# A nanobody against a Thorarchaeota Roadblock/LAMTOR2 protein

The starting design was a nanobody (VHH) of 121 residues, set against a Roadblock/LAMTOR2 domain-containing protein from Candidatus Thorarchaeota. All structures and outcomes described here were computed, and no affinity was measured.

The target, possibly one domain of a longer protein: MNSTIGNEWNQLYSNNSKIQAFAVTKDGAIVWQTDNWDLVEDVSTIMKVLKDDKSKVSVGGVKYKKISSSTDSYVATADDNKGHLLIVKIDEAAWAIAFAAPHAVPELSIIDVMKAAIQLINHV

The starting nanobody: QVQLQESGGGLVQAGGSLRLSCAASRSLSSFLFLNWYRQPPGMQRELVATIFRDGALAYADSVKGRFTISRDRARNTVYLQMNSLKPEDTGVYYCNAVESIGGTPFLDEYWGQGTQVTVSS

Predicted starting complex, target first:
């Protein structure tokens, strides 16, 4: 387990406890994830969604619909408003992936994920 | 169904100390996060301190160096030691425990009923 990523996760949660799960990819593979979210079998699908800017993604059997995206971000909400998928680019090789509770405002919560991603630039 | 019961609140003068306790009806090891929140008068509830499952600790900036979260697994109890108390620390303090729903990012949260802390100047 990378202690740098784990420290940034702890800080992210302490700043916004509506962020309930977190993961980091490097070169298309999961290199760190929280205990409550196993993304190893989903990561290739997630990377394709980001590359092709797809309007939908299925992660862990949960279906999400895109709200917004940019070259460095992807925001989606689960069916039945069960939560939000927040994905932020760290650097050319790495992404941060977060899950936020249903009552979170995804457009605000992604700012906290971006702050964590900035701290991880060149550290993944 | 998890029951959490806080105790240890009260009236204290600024500069003083209090220790809050939160007794849980189930083993603490089953939870992803063990939290203390507080709700100041007329304000939203805010996170104060966290114990993560791996034992790491995190604190709100406003309480770092003054508050300490801890647990006693044998007694299924979470503590908040509050030192150097300020009037701004006044509020209802809530214990919160969080667990995963079956290998999903979805979480169940359990809350105590709260204990009042009042810090007089």

Residues are numbered sequentially along each chain, not by an antibody scheme.

In the starting model, the binder gathered several side chains around the target's helical Tyr13. Phe33 of CDR1 and Thr50 and Phe52 of CDR2 lay against it, and Asn35 of CDR1 made a hydrogen bond to it. Phe33 also reached the target's Trp9, and Phe52 its Asn10. From the binder's framework, Leu47 rested on the target's Ser14, and Tyr37 hydrogen-bonded to its Ser17.

The binder's CDR3 covered a neighbouring surface made largely of strands. Pro105 met the target's Trp37 and Phe99, Phe106 met Val62, Lys82 and Phe99, and Leu107 met Gln20. Leu32 of CDR1 leaned on the target's loop residue Asn36.

A script then made one swap at a time in the incumbent, the best design up to that point.

## Gly103Arg

The Gly103Arg variant's predicted grip on the target was tighter than before. Gly103, in CDR3, had only grazed the target's Asn36, and arginine grazed both Asn36 and Asp38. A positive side chain near an aspartate may have been electrostatically favourable, and replacing glycine may have restrained the loop. No salt bridge appeared, however, and such light contacts did not establish a cause. This design became the incumbent.

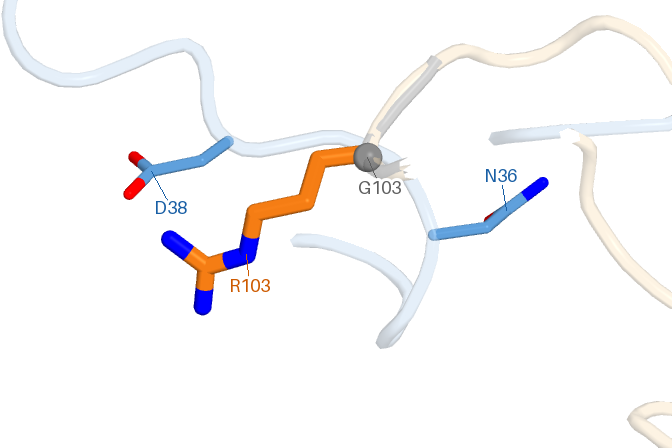
Gly103Arg beside the target's Asn36 and Asp38, with the old side chain in gray, the new one in orange and target residues in blue. Only one of the repeated predictions is pictured each time, with dashes for its possible hydrogen bonds; a bond that most other predictions lack is treated as absent in the text.

## Phe52Asn

With Phe52Asn in place, predicted binding was far weaker than for the incumbent. The CDR2 phenylalanine had lain against Asn10 and Tyr13 on the target's helix. With asparagine, the binder could not be placed reliably, so no new contacts could be read. A small polar amide probably could not replace the broad nonpolar face that the ring offered Tyr13. Phe52 stayed.

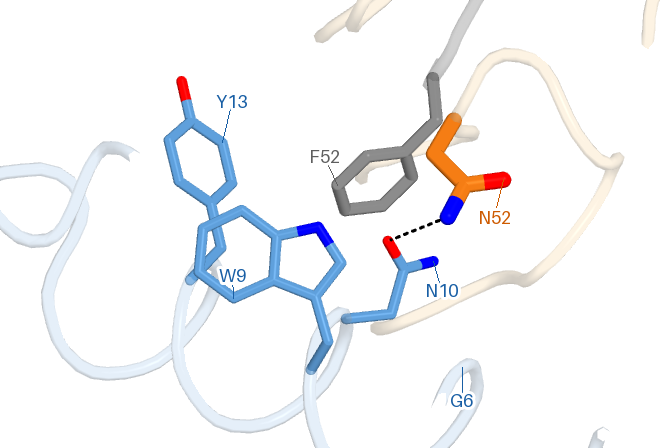
Phe52Asn with the target's Gly6, Trp9, Asn10 and Tyr13.

## Phe52Ser

It seemed from the model that Phe52Ser left affinity for the target much lower. Serine is smaller still than asparagine, with little surface to lay against the target's Asn10 and Tyr13, and again the binder's position was uncertain. The loss of the ring was the likely common cause. The swap was dropped.

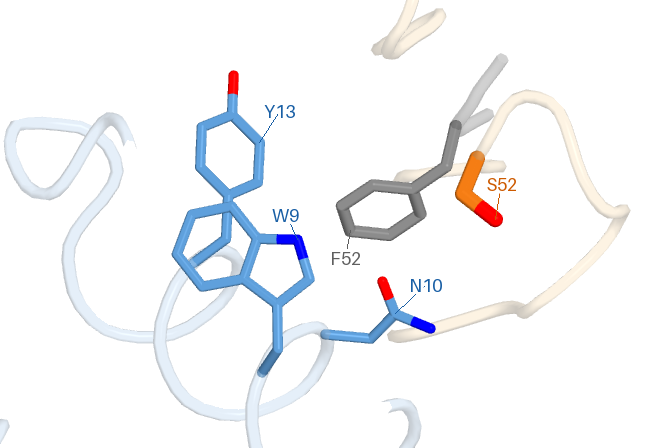
Phe52Ser with the target's Trp9, Asn10 and Tyr13.

## Phe106Pro

The Phe106Pro variant's modelled hold on the target was far looser than the incumbent's. In CDR3, Phe106 had spanned the target's Val62, Lys82 and Phe99, a patch where two hydrophobic side chains and the hydrocarbon stem of a lysine could suit an aromatic ring. Proline kept only the contact with Phe99. The backbone of the binder's Leu107 gained a hydrogen bond to the target's Gln20, but this apparently did not make up for the lost packing. Phe106 was retained.

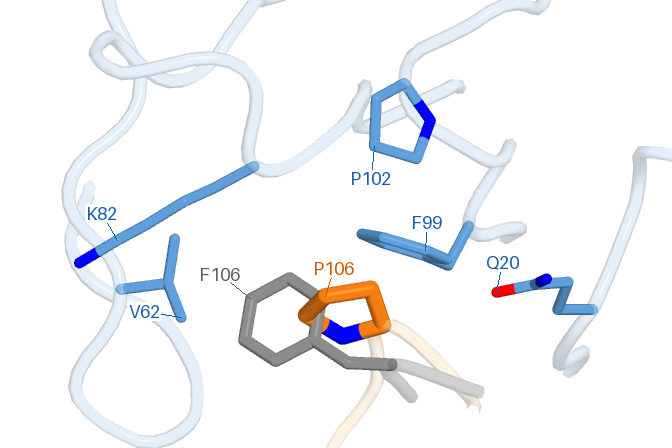
Phe106Pro with the target's Gln20, Val62, Lys82, Phe99 and Pro102.

## Leu32Ile

With Leu32Ile in place, binding was predicted to be stronger than for the incumbent. This CDR1 position rested against the target's Asn36 both before and after, so the contacts did not explain the gain. Isoleucine has the same size as leucine but branches closer to the backbone, which may have subtly changed the fit or steadied the loop. The new incumbent carried Gly103Arg+Leu32Ile.

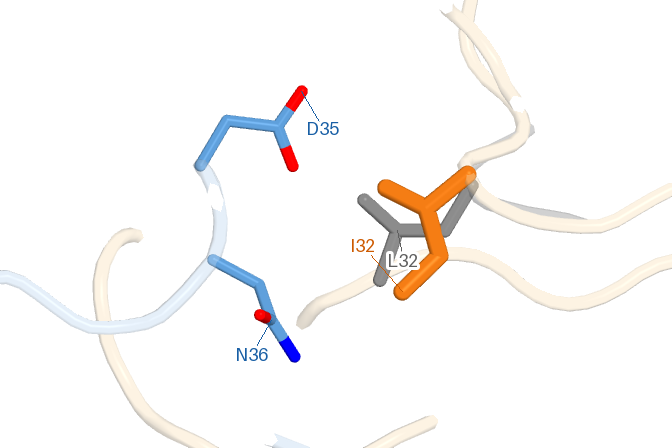
Leu32Ile with the target's Asp35 and Asn36.

## Phe106Ser

Phe106Ser appeared to leave the computed affinity much lower. Where phenylalanine had covered the target's Val62, Lys82 and Phe99, serine made no persistent contact with the target at all. A short hydroxyl side chain presumably had neither the reach nor the nonpolar surface for this patch. The incumbent stood.

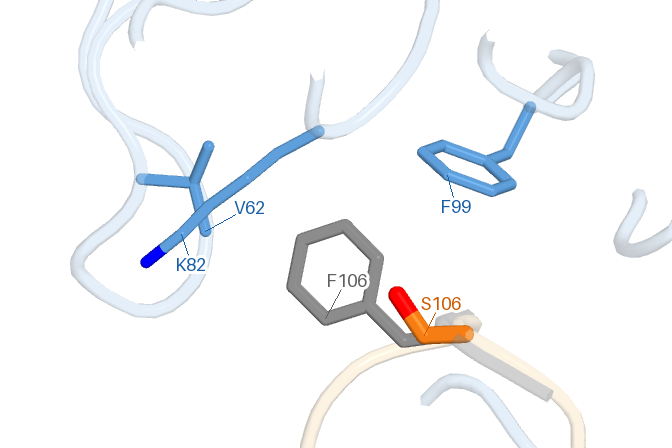
Phe106Ser with the target's Val62, Lys82 and Phe99.

## Phe52Asn in the Ile32 background

Made in the incumbent that now carried Ile32, Phe52Asn gave a far looser predicted grip. Once more, removing the ring from the target's Asn10 and Tyr13 left no dependable binding arrangement. Whatever Ile32 contributed did not offset that loss, and the swap was discarded.

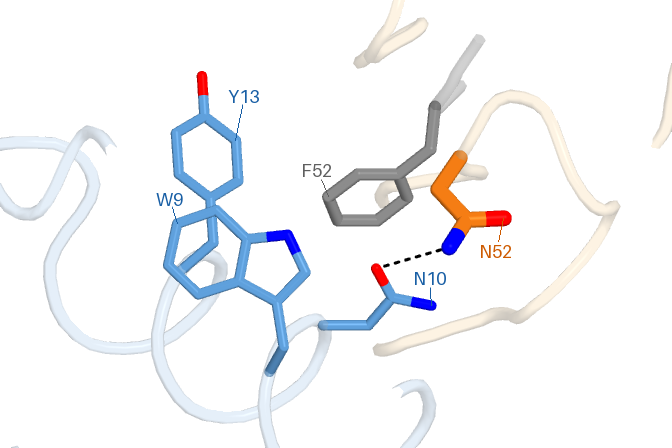
Phe52Asn with the target's Trp9, Asn10 and Tyr13.

## Tyr59Leu

With Tyr59Leu in place, expected binding was about the same as for the incumbent. Tyr59, in CDR2, had only brushed the target's Ser14, and leucine did likewise. This aromatic residue sat at the margin of the interface, which probably explained why its ring and hydroxyl could go with little effect. With no clear gain, Tyr59 was kept.

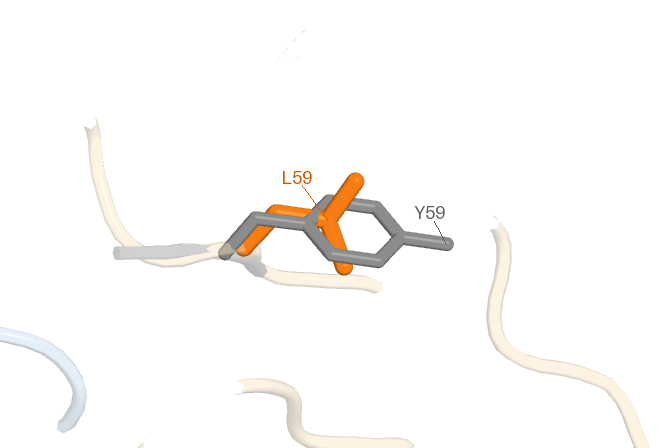
Tyr59Leu, with no target residue close enough to be drawn.

## Phe106Leu

It seemed that Phe106Leu left predicted affinity lower, though the drop was less severe than those seen with proline and serine. Leucine gave up the ring's packing against the target's Val62, Lys82 and Phe99 and kept only a faint touch on Lys82. Hydrophobic character alone thus looked insufficient, and the patch appeared to favour the length and flat face of phenylalanine. The incumbent was unchanged.

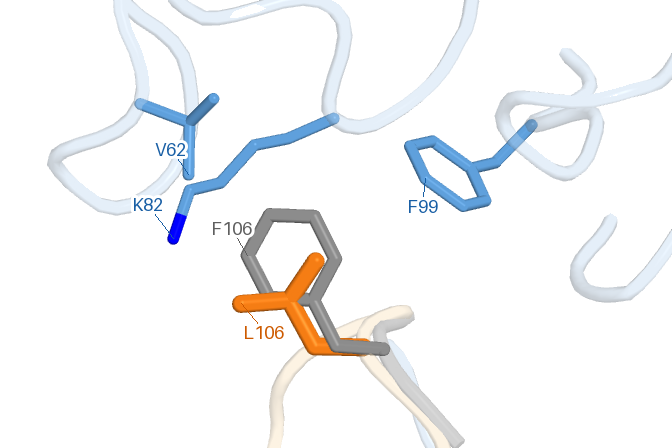
Phe106Leu with the target's Val62, Lys82 and Phe99.

## Phe52Thr

The Phe52Thr variant's computed grip was far looser than the incumbent's. Threonine brought a methyl group and a branch to the position facing the target's Asn10 and Tyr13, yet the model again could not settle on a placement for the binder. Three small polar replacements had now behaved alike, suggesting a need for bulk and nonpolar surface. They did not show whether the side chain had to be aromatic. Phe52 remained.

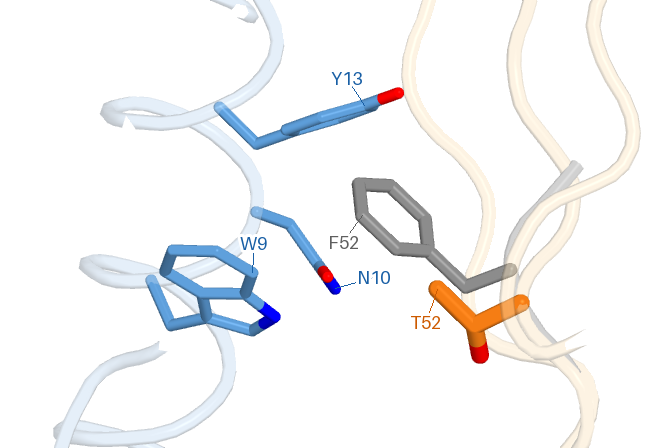
Phe52Thr with the target's Trp9, Asn10 and Tyr13.

## Thr104His

With Thr104His in place, modelled binding was weaker than for the incumbent. Thr104, in CDR3, had made a backbone-to-backbone hydrogen bond with the target's Asn36. Histidine instead hydrogen-bonded to the backbone of the target's Gly60 and lay against Gly60 and Val62. The larger side chain may have drawn the loop away from a more favourable seat, so that the new contacts came at a net cost. The swap was not carried forward.

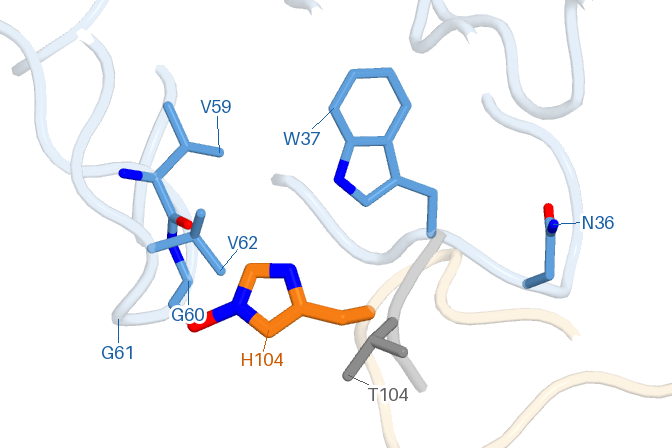
Thr104His with the target's Asn36, Trp37, Val59, Gly60, Gly61 and Val62.

## Leu107Thr

By prediction, Leu107Thr left affinity for the target higher. Leucine at this CDR3 position had simply rested against the target's Gln20. Threonine kept that packing and added a hydrogen bond to Gln20, and the binder's Phe33 now reached the same residue. A compact side chain with both a methyl and a hydroxyl plausibly suited the glutamine and left room for Phe33, although these effects could not be separated. The incumbent became Gly103Arg+Leu32Ile+Leu107Thr.

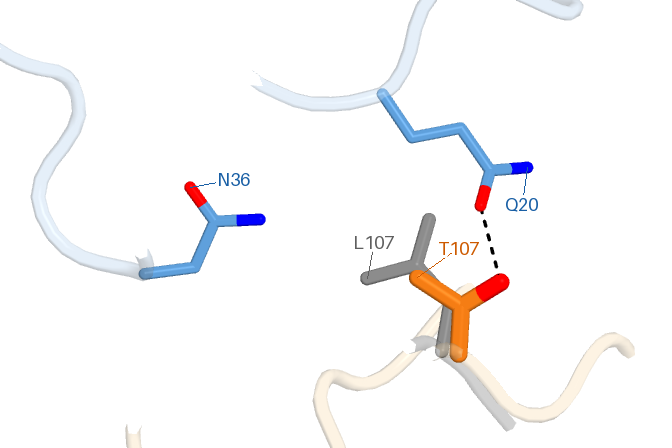
Leu107Thr with the target's Gln20 and Asn36.

## Ser100Thr

The Ser100Thr variant's predicted hold was no tighter or looser than before. Ser100, in CDR3, had just skimmed the target's Asn36, and threonine, with its extra methyl, settled against it more fully. That small addition of surface against a polar loop residue seemed to be worth little. Ser100 was left in place.

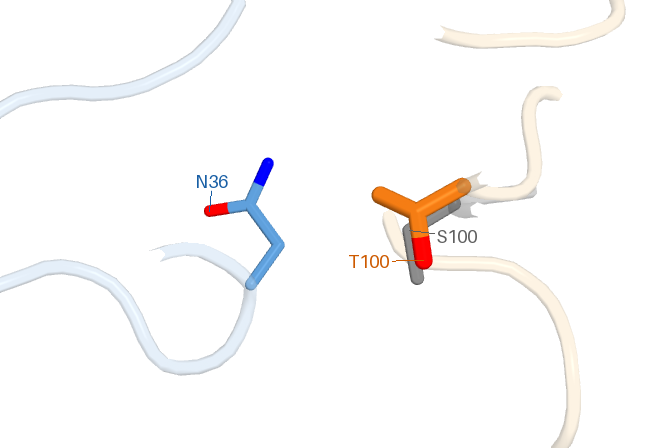
Ser100Thr with the target's Asn36.

## Thr107Ile

With Thr107Ile in place, computed binding was about the same as for the incumbent. Isoleucine still lay against the target's Gln20 but could not keep the hydrogen bond, and the binder's Phe33 lost its contact with that residue. Elsewhere, the binder's Arg103 gained packing and a salt bridge with the target's Asp38. The backbone bond from the binder's Thr104 to the target's Asn36, absent from the current incumbent, also returned.

These gains may have balanced the losses. Alternatively, the branch at the beta carbon, which threonine and isoleucine share and leucine lacks, may have mattered more than the hydroxyl. In either case the hydrogen bond to Gln20 did not look indispensable. Thr107 stayed.

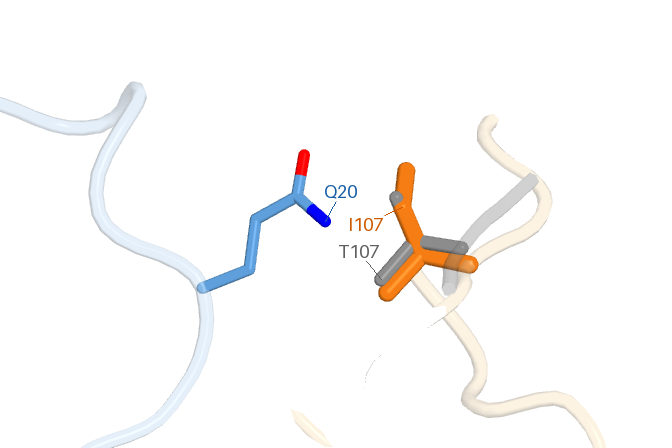
Thr107Ile with the target's Gln20.

## Asn35Ala

It appeared that Asn35Ala left the expected affinity much lower. The binder's Asn35, in CDR1, had hydrogen-bonded to the target's Tyr13, whereas alanine held no lasting contact with the target. The binder's Phe52 also lost a contact with the target's Trp9 that was present in the incumbent. The amide therefore seemed both to engage Tyr13 and to help seat the nearby aromatic packing. Asn35 was retained.

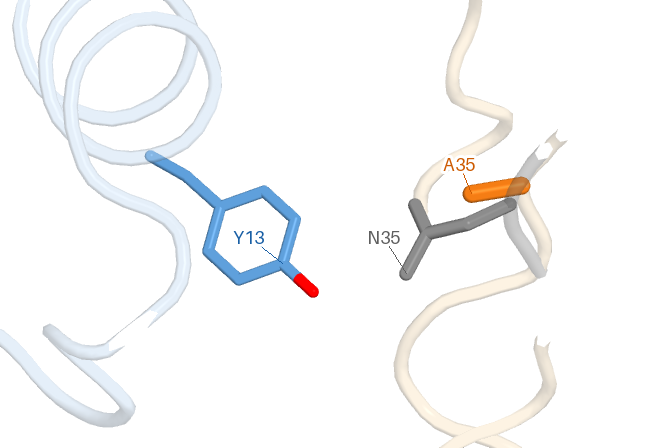
Asn35Ala with the target's Tyr13.

## Thr107Asp

The Thr107Asp variant's predicted grip was far looser than the incumbent's. Aspartate lost threonine's hydrogen bond and packing with the target's Gln20, only just reaching it, and the binder's Phe52 came away from the target's Trp9. The binder gained a salt bridge from Arg103 to the target's Asp42 and a contact from Pro105 to its Ala21, but these did not compensate. Because uncharged isoleucine had been tolerated without the hydrogen bond, the likelier causes were the lost packing and the cost of partly shielding a carboxylate from water. The swap was dropped.

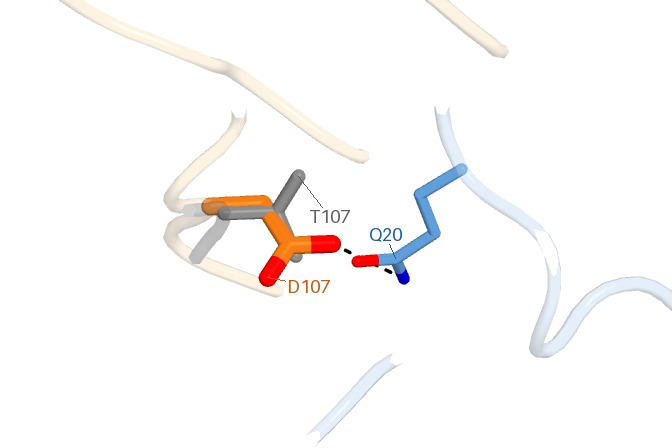
Thr107Asp with the target's Gln20.

## The resulting design

The best design overall was Gly103Arg+Leu32Ile+Leu107Thr. It was predicted to bind far better than the starting nanobody, and its interface was modelled with confidence.

Its sequence: QVQLQESGGGLVQAGGSLRLSCAASRSLSSFIFLNWYRQPPGMQRELVATIFRDGALAYADSVKGRFTISRDRARNTVYLQMNSLKPEDTGVYYCNAVESIGRTPFTDEYWGQGTQVTVSS

It kept the original arrangement around the target's Tyr13 and Phe99. In addition, the binder's Thr107 hydrogen-bonded to the target's Gln20, Phe33 reached Gln20, and Phe52 extended to Trp9. The binder's Arg53, in CDR2 and never swapped, formed a salt bridge with the target's Asp35.

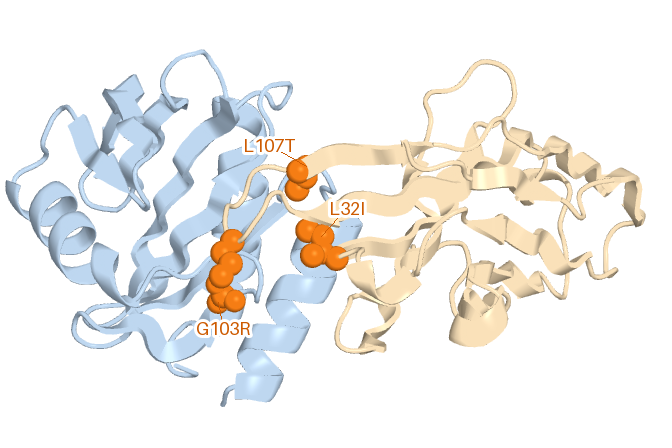
The whole final complex, with the target in pale blue, the binder in pale orange and the side chains that differ from the start as orange spheres.

## What the target asked of a binder

The predictions favoured two aromatic anchors and a well-placed amide. The binder's Phe52 covered the target's Trp9, Asn10 and Tyr13, its Asn35 hydrogen-bonded to Tyr13, and its Phe106 spanned Val62, Lys82 and Phe99. The binder's Phe33, Tyr37, Leu47, Thr50, Arg53 and Pro105 also lined the interface, but were never varied, so their individual worth remained unknown.

Around those anchors, the predictions favoured an uncharged, beta-branched side chain at binder position 107 against the target's Gln20, with threonine and isoleucine about equal. They preferred isoleucine to leucine at 32, and arginine to glycine at 103, near the target's Asp38. Binder positions 59 and 100 each tolerated the one swap tried, without benefit.

The choices to avoid, on these predictions, were small polar residues at binder position 52, alanine at 35, proline, serine or even leucine at 106, histidine at 104 and aspartate at 107. A new hydrogen bond or salt bridge did not by itself signal improvement, and designs that gained one while giving up established packing could fare much worse.